# Substitutions in a minibinder against an anti-anti-sigma factor

Our target is an anti-anti-sigma factor from Micromonosporaceae.

Target sequence: MTSTLPSSPPDSTVPHVRVEITDELDLDGLPEVAHVLDQVLALRPREVTIDLAGCRHVDAAAIALLLDVHRRLSRRDGTLTLSNPHPRIRRILDTAGVGATVPVVDSPRTPVRGRARVASGPR

Starting binder: SLSELLIRLFSRLVSYLEETDSPRERRIIMEMLREIKEAILEEEDDEEIKRAVSRQYREVERKYGN

In silico complex, binder last:
Amino acid sequence: MTSTLPSSPPDSTVPHVRVEITDELDLDGLPEVAHVLDQVLALRPREVTIDLAGCRHVDAAAIALLLDVHRRLSRRDGTLTLSNPHPRIRRILDTAGVGATVPVVDSPRTPVRGRARVASGPR
Amino acid sequence: SLSELLIRLFSRLVSYLEETDSPRERRIIMEMLREIKEAILEEEDDEEIKRAVSRQYREVERKYGN
């Protein structure tokens, strides 16, 4: 049996962890999120991405938690990235100055892959 | 608990404030400390803890809050 796949480069030595926020980051939910992030940091990851696509609200305590995680990762030469914030969340983060400290990115959303349309029509 | 988390965050932010050389980061951390102090005052029942947090906040504001 012949392998037709190229060798994958190893990704085995430095973990990247992605944490998805599916609720609000506010005082009521913050202890649970902080606990999850503590467990993630115990893995000593090189990179942590917090995906904010499902997050509808953040308050000052949540922003403080994000800065805390950033500093804890930075001590180990790790990085925290925040991804896909809703525009209102993005404005809150920018107003608080987090974007100058913690990278905020928009990961490419895979557009719905269009079905191949039958291209026999002129258009 | 929420108040225990907030007190932990407060303490860590004070440490980060002492470590940073960036005036911009200092201002960001000071604002977060103020907001976290207010949240502790709302969530924590122990009056001695609330007074200690308020006192610590005033000390760091005096030292770093130009």
């Amino acid at each position: 049996m012949t392998s037709t796949l190229p060798s994958s480069p190893p990704d085995s030595t430095v973990p990247h962890v992605r944490v998805e926020i599916t609720d609000e980051l506010d005082l009521d939910g913050l202890p649970e999120v902080a606990h999850v992030l503590d467990q993630v940091l115990a893995l000593r990851p090189r990179e942590v991405t917090i995906d904010l696509a499902g997050c509808r609200h953040v308050d000052a305590a949540a922003i403080a938690l994000l800065l805390d995680v950033h500093r804890r990762l930075s001590r180990r030469d790790g990085t925290l990235t925040l991804s896909n914030p809703h525009p209102r969340i993005r404005r809150i983060l920018d107003t608080a100055g987090v974007g100058a400290t913690v990278p905020v990115v928009d990961s490419p959303r895979t557009p719905v892959r269009g079905r191949a349309r039958v291209a026999s029509g002129p258009r | 608990s929420l108040s225990e988390l907030l007190i932990r965050l407060f303490s860590r932010l004070v440490s980060y404030l002492e470590e940073t050389d960036s005036p911009r980061e200092r201002r960001i951390i000071m604002e977060m400390l103020r907001e976290i102090k207010e949240a502790i005052l709302e969530e924590e029942d122990d009056e001695e803890i609330k007074r200690a947090v308020s006192r610590q906040y005033r000390e760091v504001e005096r030292k770093y809050g130009n």

Every structure and outcome here is a computed prediction, untested by experiment.

## L9H and R24L

Per the model, binding after L9H and R24L moves sharply downward. In the starting design, our first parent, the binder's L9 lies against target L65 and D68, while R24 only grazes target G97 and A100. The variant cannot be placed reliably on the target. A polar histidine may suit the surface around L65 poorly, but we cannot separate the two substitutions.

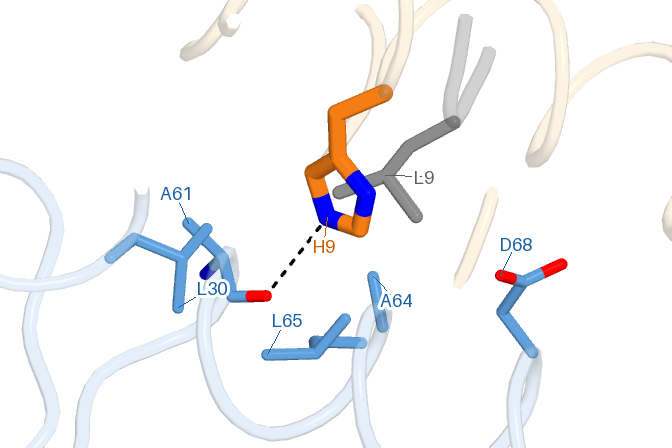
L9H beside target L30, A61, A64, L65 and D68, with the old side chain gray, the new one orange and target residues blue. Throughout, dashed lines are the polar contacts of just the one model drawn; some don't hold up in repeat predictions, and the text doesn't count them.

## R12N

Introducing R12N lowers the binder's predicted affinity. In the first helix, R12 forms a salt bridge with target D68, although it also sits near the positive R72. Asparagine hydrogen-bonds to D68 and makes a backbone hydrogen bond with R71. The binder's R8 now pairs with D68, but across the interface I36 loses target A64. The rearrangement apparently falls short here.

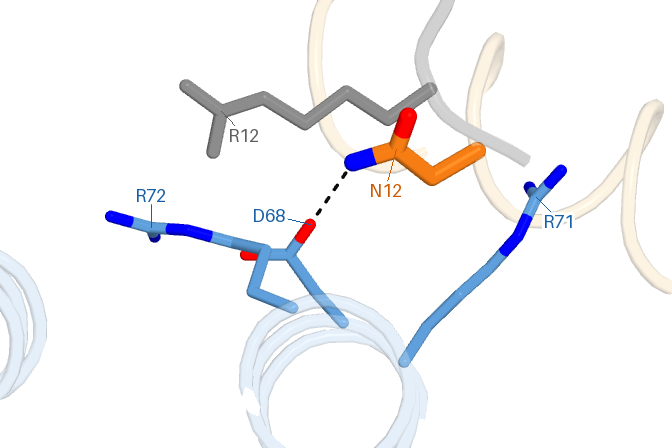
R12N with target D68, R71 and R72.

## S1Y

Computed affinity following S1Y turns out lower. The binder's first residue only brushes target P31, and tyrosine finds no lasting partner. Binder R12 also loses its packing against R72, but the contacts offer no clear explanation.

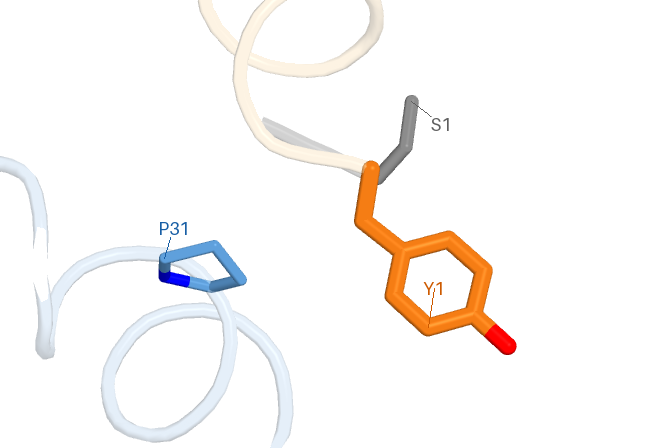
S1Y near target P31.

## Y16N and E19D

Y16N with E19D is likely a major setback. The binder's Y16 hydrogen-bonds to target D68 and rests against D68 and R71; asparagine reaches only R71. At position 19, aspartate preserves glutamate's salt bridge to R71. Both side chains shrink, and binder L5 loses target P31, so retaining polar links seems insufficient when packing thins.

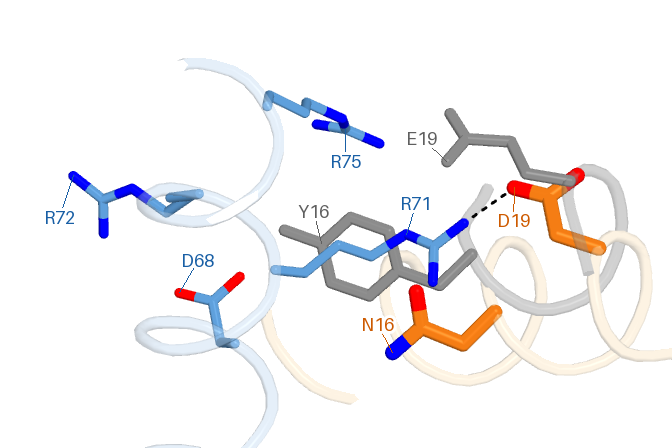
Y16N and E19D with target D68, R71, R72 and R75.

## L6M and R24L

The L6M, R24L variant is expected to lose affinity. Methionine keeps leucine's contact with target L27 and extends to A61. On the second helix, L24 skims target A100 and no longer reaches G97. These small changes do not explain the loss, though they caution us against equating an added contact with a gain.

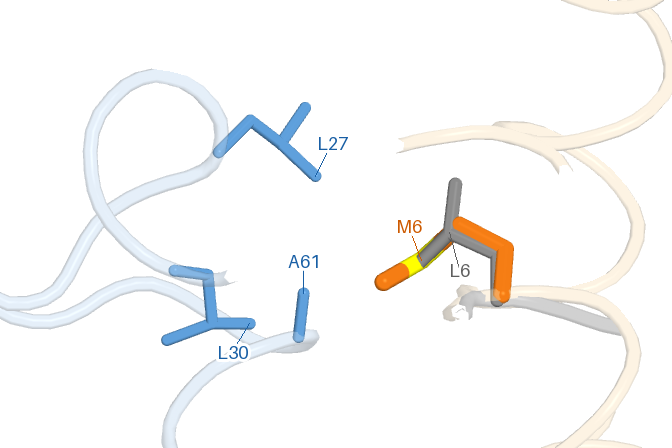
L6M with target L27, L30 and A61.

## L6W and Y16N

Modelled binding after L6W and Y16N falls steeply. The parent's L6 meets target L27, and its Y16 engages D68 and R71, but the variant has no dependable bound arrangement. Tryptophan may crowd position 6, asparagine may leave too little at 16, or both.

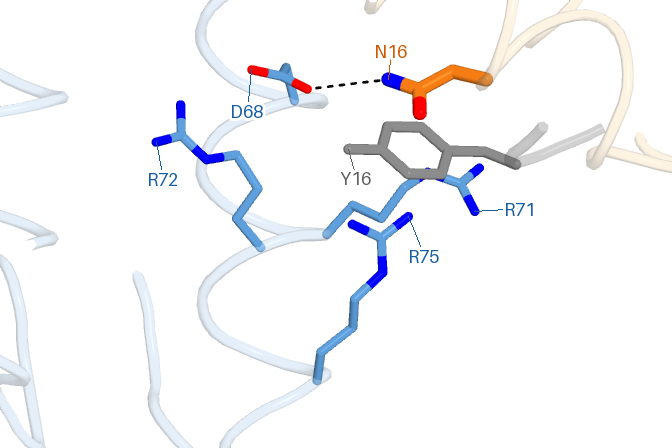
Y16N with target D68, R71, R72 and R75.

## I28L

Introducing I28L raises predicted affinity. On the binder's second helix, isoleucine lies against target G97, whereas leucine reaches L67. Binder L13 and I29 also come into contact with L67. Leucine has the same size but branches farther from the backbone, which plausibly lets a hydrophobic cluster close around that target residue. This variant becomes the parent.

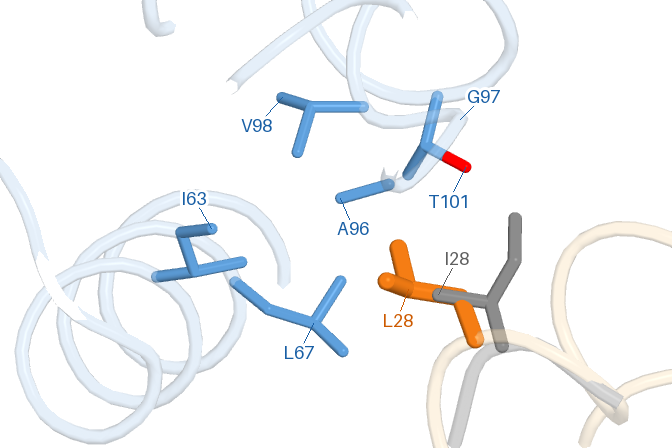
I28L among target I63, L67, A96, G97, V98 and T101.

## E35D

Affinity following E35D turns out much lower in the prediction. Both acids touch target A60, yet with aspartate the binder's L6 loses L27 and its L13 loses L67. A new salt bridge from binder R8 to target D38 does not compensate. We might infer that glutamate's extra methylene helps seat the binder, since the charge is unchanged.

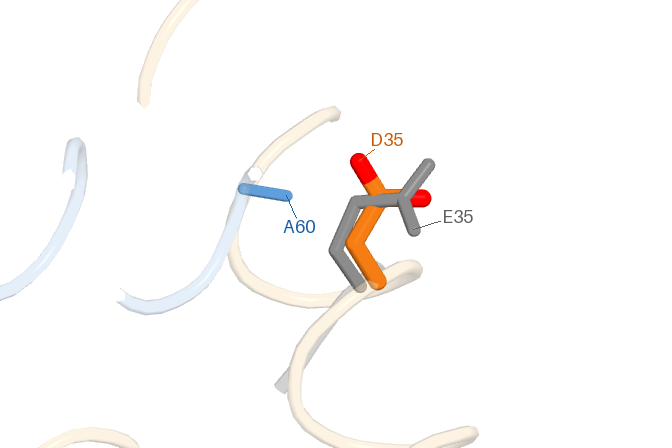
E35D beside target A60.

## L6I and R12K

L6I with R12K is likely a severe setback. Isoleucine scarcely reaches target L27. Lysine still touches D68 but loses arginine's salt bridge and lies near the positive R75. The binder shifts, pulling its L13 and I29 off target L67 and its I36 off A64. Even conservative substitutions, taken together, can unsettle both helices.

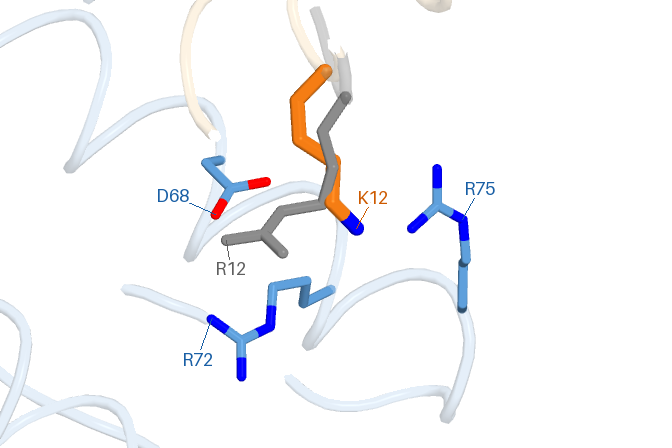
R12K with target D68, R72 and R75.

## L2K and Y16W

The L2K, Y16W variant is predicted to gain affinity. Lysine keeps leucine's contacts with target L27 and P31 and adds a salt bridge to D28. Tryptophan gives up tyrosine's hydrogen bond to D68 but spreads across L67, H70, R71 and T101. Binder R24 gains a hydrogen bond to T101, while E25 loses its salt bridge to R71. Either the new charge pair or the broader ring could drive the gain, and we carry both forward.

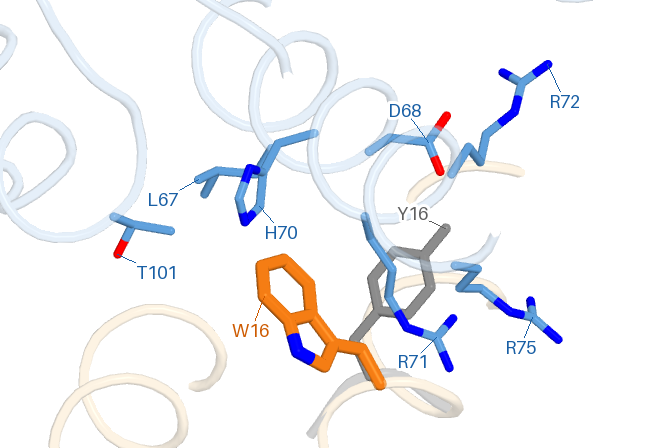
Y16W with target L67, D68, H70, R71, R72, R75 and T101.

## R12N on the K2, W16, L28 parent

Per the model, binding after R12N now moves neither up nor down to any clear degree. Asparagine again replaces the salt bridge to target D68 with a hydrogen bond and withdraws from R72. The same substitution was costly earlier, so perhaps the remodelled interface depends less on that bridge. The parent keeps R12.

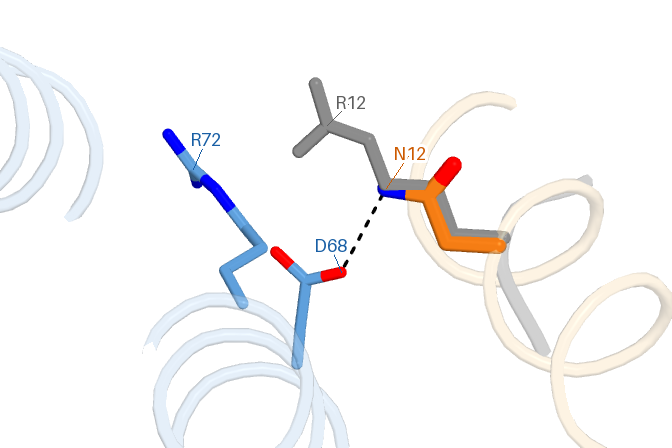
R12N with target D68 and R72.

## W16H and E19W

Introducing W16H and E19W greatly lowers computed affinity. Histidine keeps target R71 but lets go of L67, H70 and T101. Tryptophan at 19 sacrifices the salt bridge to R71 and finds no stable contact. A large ring seems useful only where there is surface to receive it, though either loss could dominate.

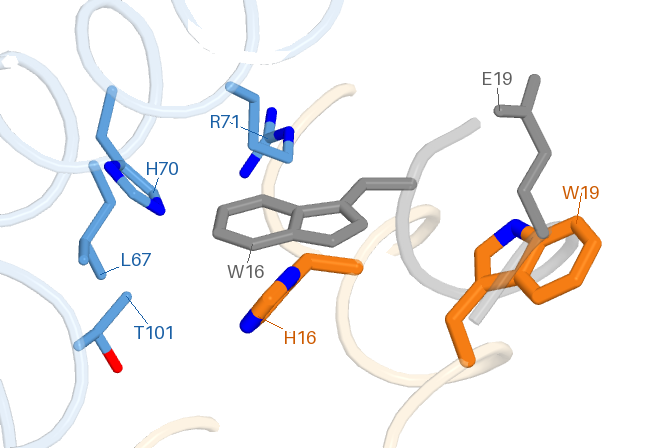
W16H and E19W with target L67, H70, R71 and T101.

## S15W and L28N

Predicted affinity following S15W and L28N turns out far lower. The binder's S15 has no regular partner, and tryptophan merely grazes target R75. N28 trades leucine's contact with L67 for a hydrogen bond to the A96 backbone, while binder W16 loses H70. Breaking the hydrophobic contact is a plausible cause, although W15 may contribute.

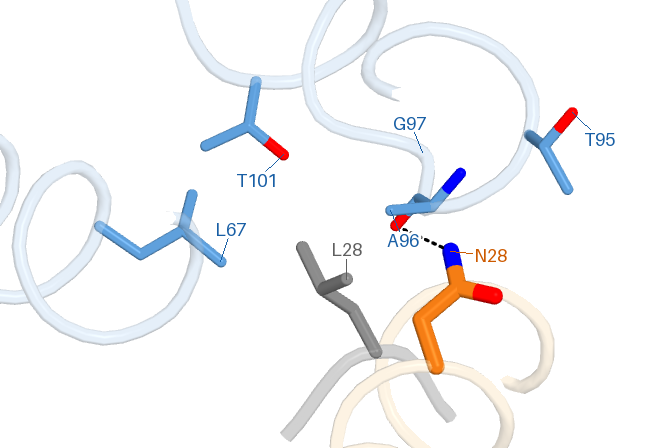
L28N with target L67, T95, A96, G97 and T101.

## R12F and L28R

R12F with L28R is likely a setback. Phenylalanine lies against target L67, D68 and R71 but cannot form a salt bridge; binder R8 takes over that link to D68. R28 leaves L67 for A96 and G97 and hydrogen-bonds to the T95 backbone. Once more, a polar residue at 28 turns away from L67, though its share of the loss is uncertain.

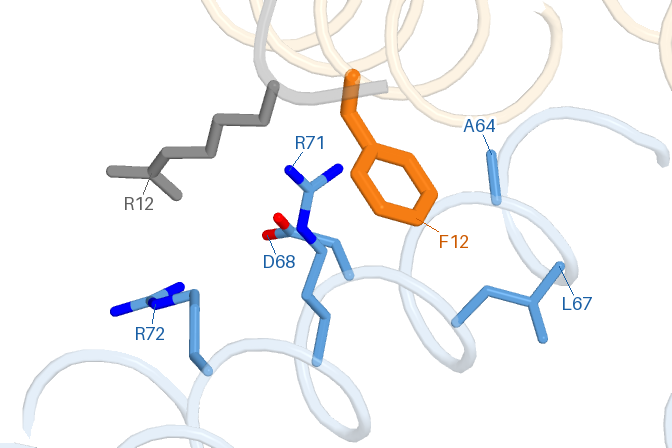
R12F with target A64, L67, D68, R71 and R72.

## L9I and M32T

The L9I, M32T variant is expected to gain affinity. Isoleucine retains leucine's contacts with target A64, L65 and D68. Threonine holds A64 and L67 but gives up methionine's reach to I63, and binder R12 settles against D68. Compact, branched side chains may fit better opposite the small A64, but the contacts hardly explain the gain. Both substitutions join the parent.

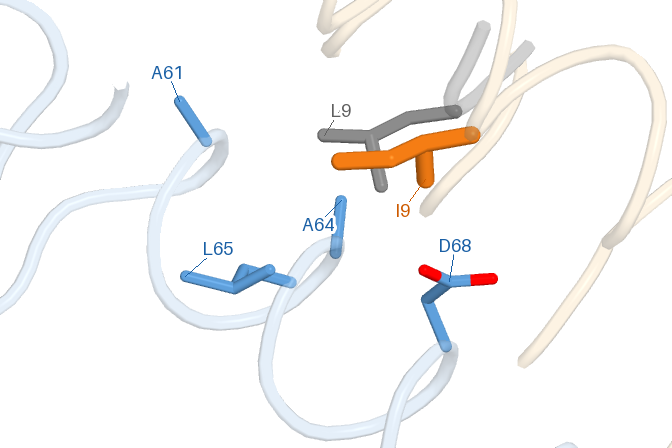
L9I with target A61, A64, L65 and D68.

## E35V and I36R

Modelled binding after E35V and I36R moves downward. Valine only brushes target A60, where glutamate made firmer contact. Arginine extends beyond isoleucine's partner, A64, to A60 and A61, while binder E43 loses target L27. A charge may be unwelcome over these alanines, or position 35 may again be too short.

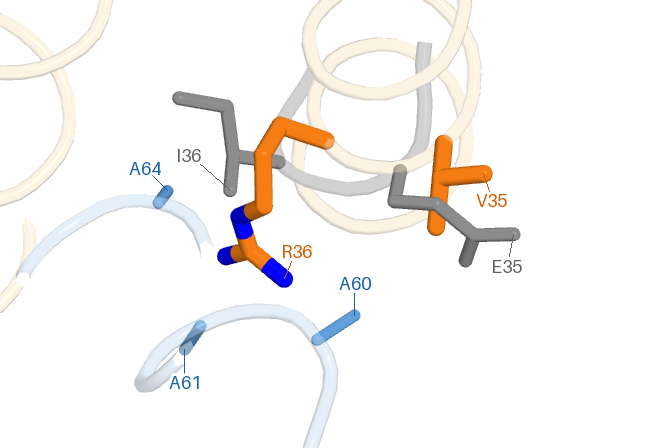
I36R and E35V with target A60, A61 and A64.

## What this target wants from a binder

The best design carries L2K, L9I, Y16W, I28L and M32T. It has a confidently modelled interface and is predicted to bind far better than the start.

Final binder: SKSELLIRIFSRLVSWLEETDSPRERRLIMETLREIKEAILEEEDDEEIKRAVSRQYREVERKYGN

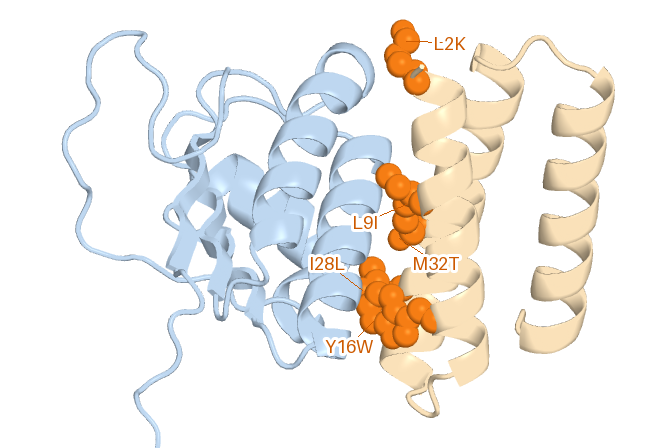
The final complex, with the target pale blue, the binder pale orange and side chains that differ from the start as orange spheres.

The predictions favor close, largely nonpolar packing around target A64, L65 and L67. On the binder, that means leucine at 28, a broad aromatic at 16 and aliphatic residues at 9 and 36, with threonine fitting at 32. Binder L5 and L6 cover the neighboring patch of target L27, L30, P31 and A34, and glutamate at 35 supplies the length to meet A60.

Around this core, the model favors complementary charges: binder K2 with target D28, R12 with D68, and E19 with R71 and R75. Position 12 can accept asparagine, depending on the rest of the design.

The predictions argue against shrinking positions 16 or 35, putting long or amide-bearing polar residues at 28, replacing L6, or adding bulky rings at 1, 15 or 19, where they find little to hold. Much of that evidence comes from paired substitutions; the clearest single-residue preferences are leucine over isoleucine at 28, glutamate over aspartate at 35 and serine over tyrosine at 1.